# A minibinder on the helices and loops of an archaeal NYN domain protein

The surface covered by this 91-residue minibinder comprised neighboring helices and their adjoining loops on an archaeal NYN domain-containing protein. All structures and binding outcomes described here were predicted by computer, and none was measured.

Target sequence: MSSRAERIAVFLDFKTFNQLEMLSDLMEKLRGMGRIIRATLFIGQDEISSARDYLPEIAKLGLEPVVTVFSKGVKATLDVVESCYREDLSVLVLGWSDDSLLPPLLEVRERKKIWMITREGEPLEDIRKIADKVIEFEER

Starting binder sequence: NKEPKKRRIIILLHVLKYILYVFIKANKKGKKKKGKKMVKKQLKELIEEAGSKETLKELIKKMEKEEKNYPEDVQKYVRELLKLLKELIEN

In silico complex, binder last:
């Protein structure tokens, strides 16, 4: 039997994943599940002061911080949909604070596997219909 | 050989559909004015990402063709969203 490591791209919302220890634990877990090709942490304008002192440490975890002035959702949609055309990726992993990315995921799921990260609870019902795997993450 | 411009239009179309979803959710929550303000900000970012009026005109044409594929109650939001986008492009 052959098993190939999944080649994953990670898209995280700082609103949900806003503590360095939490990010570290999540990245360690994801490295055990696949080869991380890229990882992005989306930071909104209202979150800059909370994230600013973390930025060097976030980068050390392998996360690219993306600070946006207008909308994390627009930037995330661009990145997620662009990523579904990358031949070096097999899975897109999303840790998002709401269901706002559901529309682009309908296109993406035809091309890549979708893994959704949820925090101590059930995923949104619509997410269950499109996600190939749901990763339940417990805060500590 | 590949058509990176054609792929770019498809990507931007999904951004526009994301914005439509945000617009509809705000209106269904009774936050029409706040939703319209937020959507205008998102449309300005889409305009910047598109980089040209030619790209935006093509994007609008594709969305207009897809309008009839939506439920009737969604179609009015598509038309309103495209009106806002057209106004922002003319500005």
């Amino acid at each position: 039997m052959s098993s190939r490591a999944e080649r994953i791209a990670v898209f995280l919302d700082f609103k949900t994943f806003n503590q360095l220890e939490m990010l570290s634990d999540l990245m360690e877990k994801l490295r055990g599940m696949g080869r991380i090709i890229r990882a992005t942490l989306f930071i909104g304008q209202d979150e800059i002061s909370s994230a600013r002192d973390y930025l060097p440490e976030i980068a050390k975890l392998g996360l690219e911080p993306v600070v946006t002035v207008f909308s994390k959702g627009v930037k995330a949609t661009l990145d997620v949909v662009e990523s579904c055309y990358r031949e070096d990726l097999s899975v897109l992993v999303l840790g998002w604070s709401d269901d706002s990315l559901l529309p682009p995921l309908l296109e993406v799921r035809e091309r890549k596997k979708i893994w959704m990260i949820t925090r101590e609870g059930e995923p949104l019902e619509d997410i269950r219909k499109i996600a190939d795997k749901v990763i339940e993450f417990e805060e500590r | 050989n590949k058509e990176p411009k054609k792929r770019r239009i498809i990507i931007l179309l999904h951004v526009l559909k994301y914005i439509l979803y945000v617009f509809i959710k705000a209106n269904k929550k009774g936050k029409k004015k706040k939703g319209k303000k937020m959507v205008k900000k998102q449309l300005k970012e889409l305009i910047e990402e598109a980089g040209s009026k030619e790209t935006l005109k093509e994007l609008i044409k594709k969305m207009e063709k897809e309008e009839k594929n939506y439920p009737e109650d969604v179609q009015k939001y598509v038309r309103e969203l495209l009106k806002l986008l057209k106004e922002l492009i003319e500005n």

Binder helix 1 lay along target Val74, Leu78 and Val81 and reached the loop bearing Asp99 and Ser100. Binder helix 2 faced target Phe70, Ser71 and Lys75. Every mutation was made in the binder, and each mutant was built from and compared with the running best, initially the starting design.

## The middle of helix 1

Relative to the running best, p.Tyr18Asp/p.Ile19Leu/p.Lys25Gly seemed to strongly disfavor predicted complex formation. The mutant could not be placed reliably and was dropped. Tyr18 had rested against target Gly73, Val74 and Ser100, Ile19 had grazed Val74, and Lys25 had formed a salt bridge with target Asp99. Losing both an aromatic ring and a charge pair was a plausible cause.

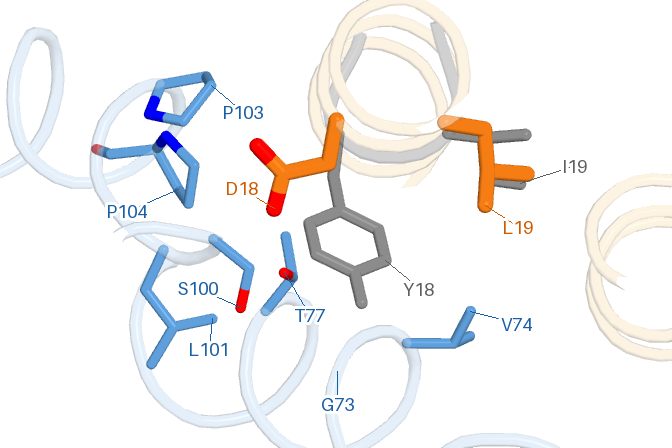
Binder p.Tyr18Asp/p.Ile19Leu is overlaid on the earlier pose near target Gly73, Val74 and Ser100, with old side chains gray, new ones orange and target residues blue. Throughout, dashed lines are the polar contacts of just the one model drawn; the text follows the consensus of the predictions, so the two can differ.

The mutant p.Val15Ala/p.Leu46Ile likely favored complex formation, by prediction, and became the running best. Val15 had touched target Val74, Thr77 and Leu78, whereas alanine kept only Leu78. Ile46 brushed target Val74, where leucine had made no lasting contact. Binder Tyr18 gained target Thr77 and Leu101, so a smaller residue at 15 may have let the helix settle, although neither mutation was tested alone.

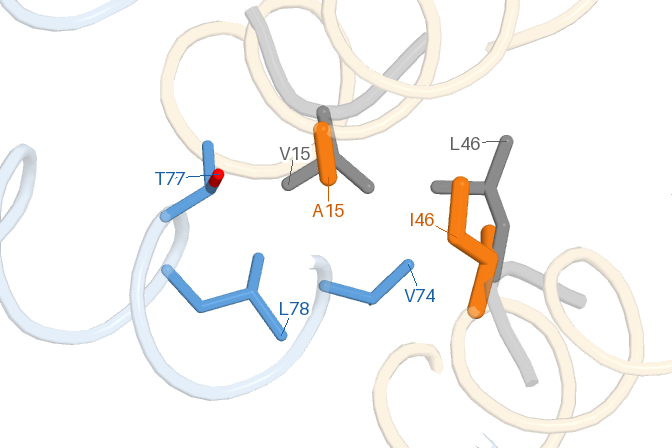
Binder p.Val15Ala/p.Leu46Ile is shown beside target Val74, Thr77 and Leu78.

Introduced into this binder, p.Arg7Leu/p.Tyr18Met/p.Glu49Val was a neutral change for predicted binding and was not kept. Leu7 retained target Tyr85. Met18 still covered target Gly73, Val74 and Ser100, exchanging Thr77 and Leu101 for Pro104, which suggested that a long nonpolar chain could replace the ring. Val49 gave up a salt bridge to target Lys75 but added contact with Phe70.

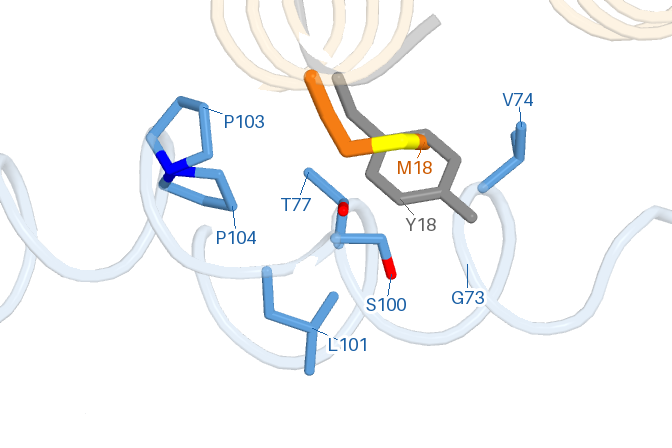
Binder p.Tyr18Met is shown among target Gly73, Val74, Ser100 and Pro104.

## Both helices around target Phe70 and Val74

Once p.Tyr18Pro/p.Lys44Glu/p.Glu45Leu was made, the predicted interaction was severely undermined, and no dependable binding position emerged. Proline removed the Tyr18 ring and probably distorted helix 1. Lys44 had leaned on target Phe70, while Glu45 had hydrogen-bonded to the backbone of target Phe70 and Ser71, which a leucine side chain could not do.

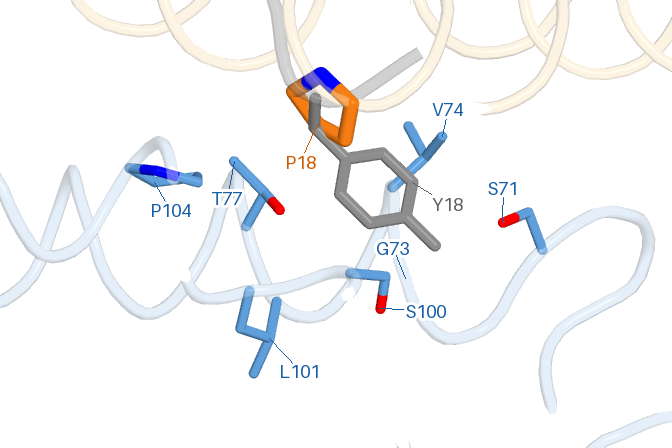
Binder p.Tyr18Pro is shown near target Gly73, Val74, Thr77 and Ser100.

When p.Leu12Ser/p.Ile19Leu was made in this binder, predicted binding went down. Position 12 still skimmed target Leu78, and position 19 still met target Val74, although binder Gln42 traded its Val74 contact for a hydrogen bond to target Ser71. These shifts did not clearly explain the decline; serine may have weakened the binder's own helix.

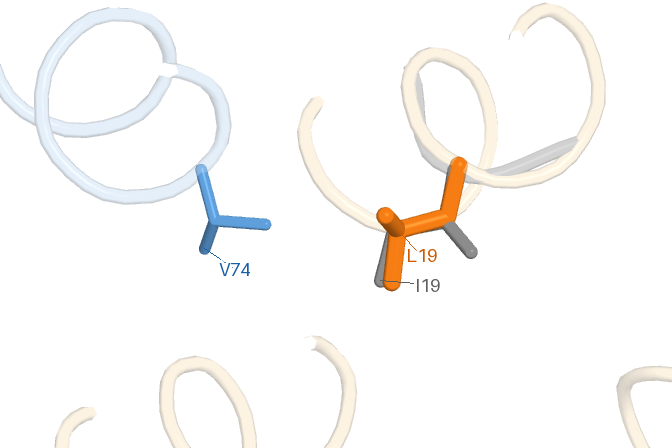
Binder p.Ile19Leu is shown next to target Val74.

The model indicated that p.Arg7Lys/p.Lys41Arg/p.Glu45Phe greatly weakened the interface. Lys7 kept target Tyr85, but Arg41 only grazed target Phe70, where lysine had rested. Phe45 lay against target Phe70, Val74 and Leu78 without glutamate's backbone hydrogen bonds, and binder Glu49 lost its salt bridge to target Lys75. Added nonpolar contact apparently could not replace the polar anchors.

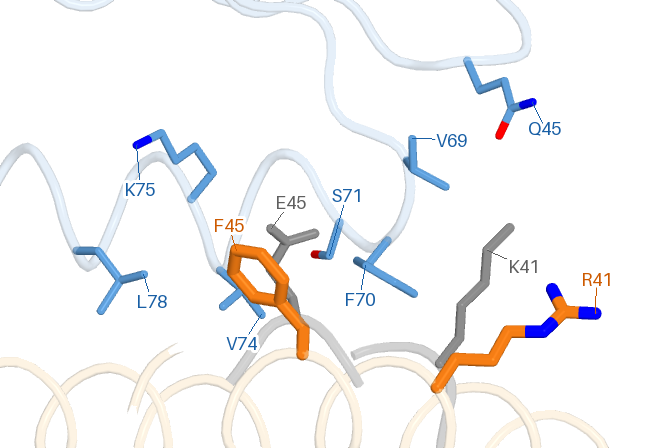
Binder p.Glu45Phe/p.Lys41Arg is shown with target Phe70, Ser71, Val74, Lys75 and Leu78.

Relative to the running best, p.Lys25Tyr/p.Glu45Met seemed to disfavor complex formation in the prediction. Tyr25 made no persistent contact, forfeiting the salt bridge to target Asp99. Met45 spread over target Phe70, Ser71, Val74 and Lys75, again without the backbone hydrogen bonds. Either polar loss could have been responsible.

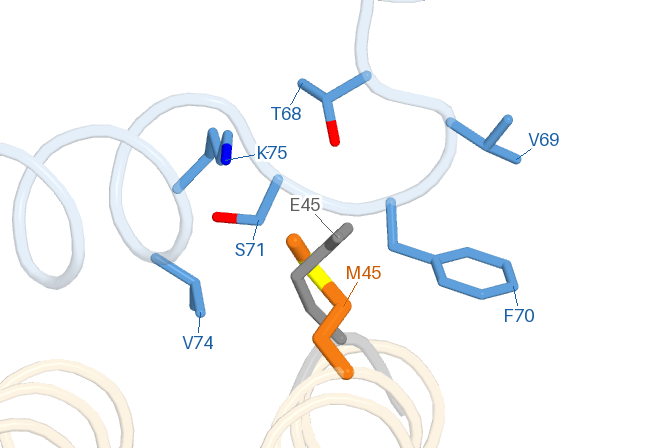
Binder p.Glu45Met is shown against target Phe70, Ser71, Val74 and Lys75.

The mutant p.Ile10Pro/p.Lys44Gln likely disfavored complex formation, according to the model. Gln44 touched target Phe70 as lysine had, and Pro10 lost only a faint contact with target Tyr85. Since the contacts changed so little, proline's disruption of helical hydrogen bonding was the more plausible cause.

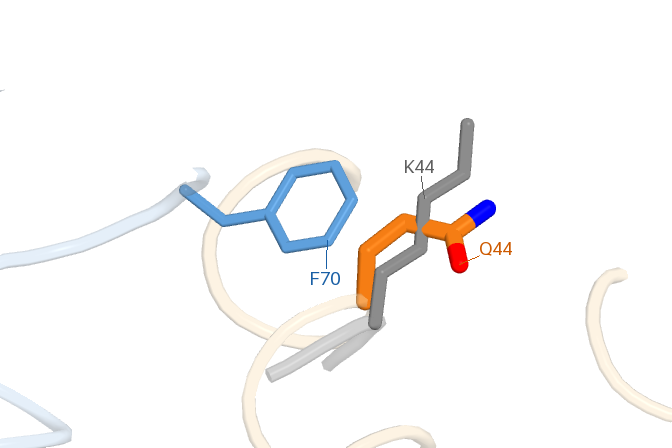
Binder p.Lys44Gln is shown beside target Phe70.

## The face over target Leu78 and Val81

Introduced into this binder, p.Ala15Ile/p.Val22Leu/p.Gln42Leu was a major setback for predicted binding, leaving the complex without a trustworthy arrangement. Ala15 had sat against target Leu78, Val22 had brushed target Ser100, and Gln42 had contacted target Ser71 and Val74. Isoleucine may have crowded position 15, though the two leucines could also have contributed.

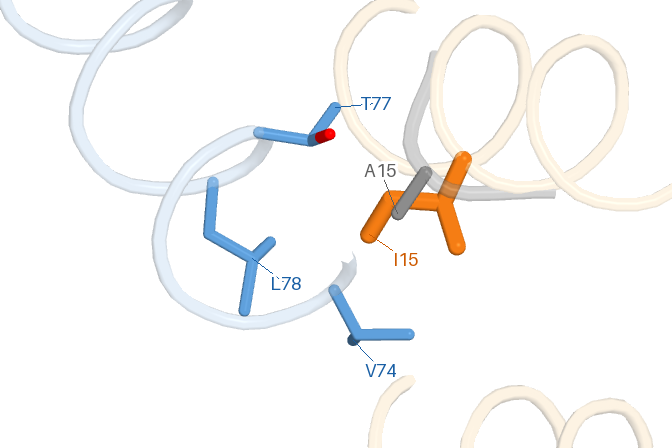
Binder p.Ala15Ile is shown facing target Val74, Thr77 and Leu78.

Once p.Ile11Gln/p.Ala15Tyr was made, the predicted interaction was badly undermined, and the binder's placement became uncertain. Ile11 had nestled against target Leu78, Val81 and Glu82, a largely nonpolar patch less suited to an amide. Tyrosine probably also overfilled the space between binder position 15 and target Leu78.

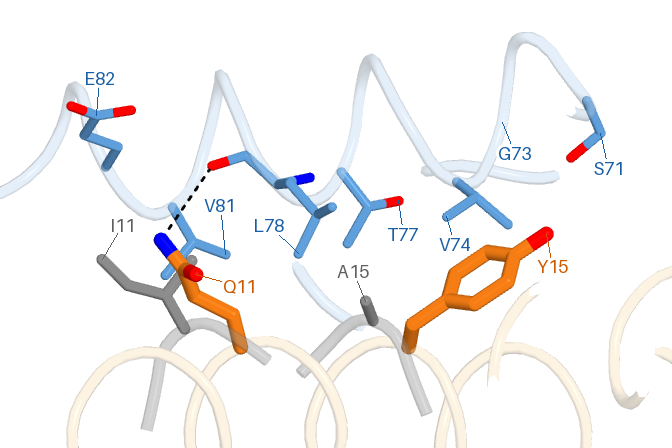
Binder p.Ile11Gln/p.Ala15Tyr is shown along target Val74, Leu78, Val81 and Glu82.

With p.Ile11Arg/p.Tyr18Gln in this binder, predicted binding fell. Arg11 kept isoleucine's neighbors and added a hydrogen bond to the backbone of target Leu78. Gln18 bonded to the backbone of target Ser100 and touched Pro104, but left Gly73, Val74, Thr77 and Leu101. The new hydrogen bonds apparently did not repay the lost nonpolar packing.

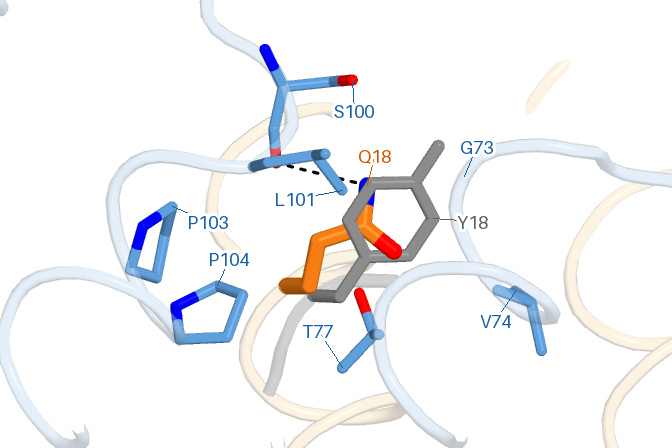
Binder p.Tyr18Gln is shown among target Gly73, Val74, Ser100 and Pro104.

According to the model, p.Arg7Ile/p.Ile11His/p.Glu49Gln weakened the interface. Ile7 left target Tyr85 and only skimmed Leu78, while His11 kept target Val81 and Glu82 but lost Leu78. Gln49 retained target Leu78 without the Lys75 salt bridge. Because an earlier mutant had tolerated changes at 7 and 49, histidine at 11 was the leading suspect.

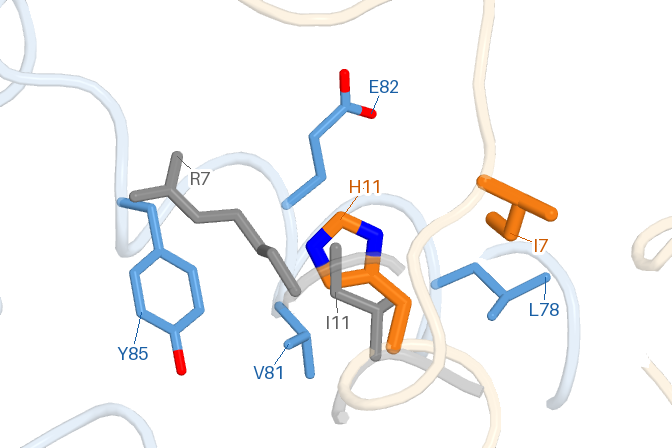
Binder p.Ile11His/p.Arg7Ile is shown with target Leu78, Val81, Glu82 and Tyr85.

## The edge from target Asp98 to Arg111

Relative to the running best, p.Ile10Arg/p.His14Val/p.Asn91Gln seemed to favor predicted complex formation, and all three mutations were carried forward. Where isoleucine had grazed target Tyr85, Arg10 formed a salt bridge with target Glu107, despite the like charge of nearby target Arg111. Val14 kept histidine's contacts with target Val81 and Glu107 and added Pro104. Position 91 stayed clear of the target, so the gain probably came from 10, 14 or both.

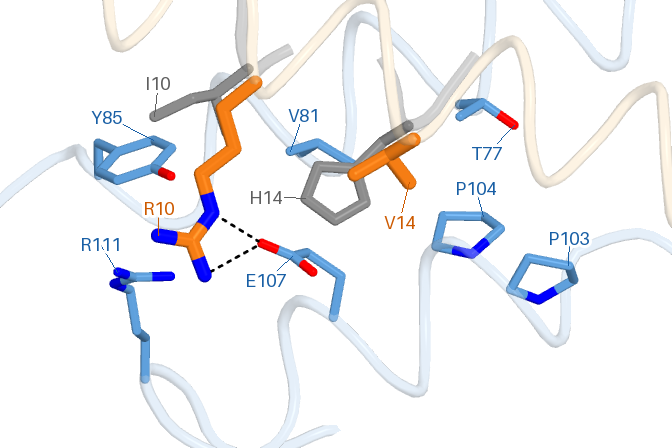
Binder p.His14Val/p.Ile10Arg is shown near target Val81, Pro104, Glu107 and Arg111.

The mutant p.Val14Thr/p.Tyr18Asp likely disfavored complex formation, and by a wide predicted margin. Thr14 kept target Val81 and Pro104 and hydrogen-bonded to Glu107, while binder Arg10 lost its salt bridge there. Asp18 touched only target Pro104, abandoning Gly73, Val74, Ser100 and Leu101. As before, a short, charged side chain appeared ill suited to the space tyrosine had filled.

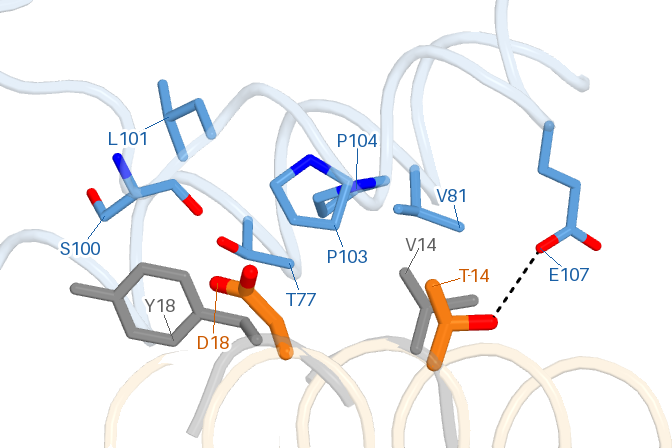
Binder p.Tyr18Asp/p.Val14Thr is shown with target Val81, Ser100, Pro104 and Glu107.

Introduced into this binder, p.Asn1Gly/p.Leu20Ile/p.Val22Asn was neutral for predicted binding and was not retained. Positions 1 and 20 made no lasting target contact before or after. Asn22 hydrogen-bonded to the backbone of target Ser100, which valine had only brushed. At this edge, the bond may simply have replaced one with water.

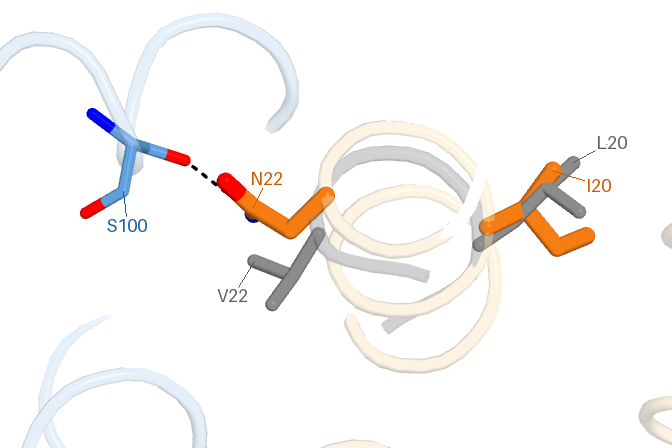
Binder p.Val22Asn/p.Leu20Ile is shown with target Ser100.

Once p.Arg8Lys/p.Ile19Met/p.Lys25Arg was made, the predicted interaction was preserved at about the level of the running best, which remained in place. Lys8 lost arginine's slight contact with target Glu82, and Met19 kept target Val74. Arg25 paired with target Asp98 as well as Asp99, but binder Glu49 lost its salt bridge to target Lys75, perhaps offsetting any gain.

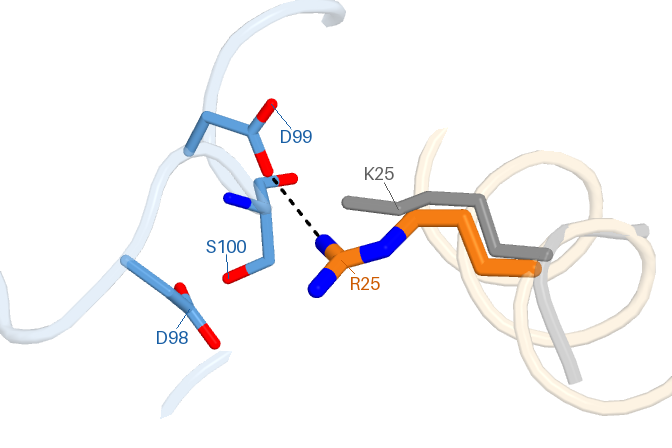
Binder p.Lys25Arg is shown near target Asp98, Asp99 and Ser100.

## The whole interface

The best design overall carried p.Ile10Arg/p.His14Val/p.Val15Ala/p.Leu46Ile/p.Asn91Gln. It was predicted to bind far better than the starting design, with a confidently modelled interface.

Final binder sequence: NKEPKKRRIRILLVALKYILYVFIKANKKGKKKKGKKMVKKQLKEIIEEAGSKETLKELIKKMEKEEKNYPEDVQKYVRELLKLLKELIEQ

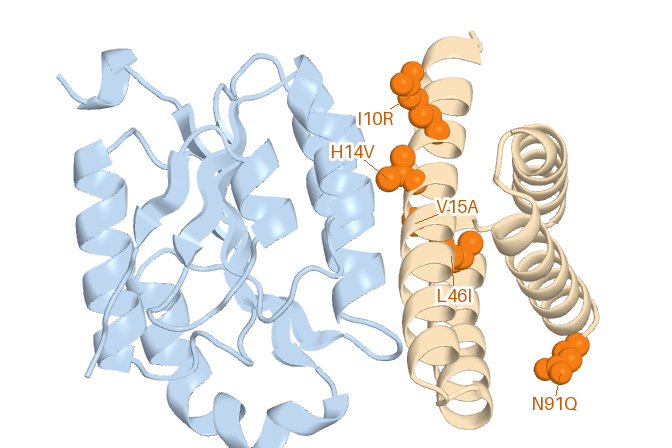
The final complex is shown with the target pale blue, the binder pale orange and side chains that differ from the start as orange spheres.

Although mutations always came in combination, the predictions favored a closely fitted nonpolar center. This meant isoleucine at binder position 11 against target Leu78 and Val81, valine at 14 beside target Val81 and Pro104, and a small alanine at 15. Position 18 called for a large, mostly nonpolar side chain, tyrosine or methionine, over target Gly73, Val74 and Ser100.

Around that center, the predictions favored polar partners: arginine at binder position 10 for target Glu107, lysine or arginine at 25 for target Asp99, and glutamate at 45 for the backbone around target Phe70. Binder positions 7, 22 and 49 appeared more tolerant. The features to avoid, judging by the mutants predicted to bind worse, were polar residues at 11, small or strongly polar ones at 18, bulk at 15, loss of the positive charge at 25, nonpolar residues at 45, and proline within helix 1.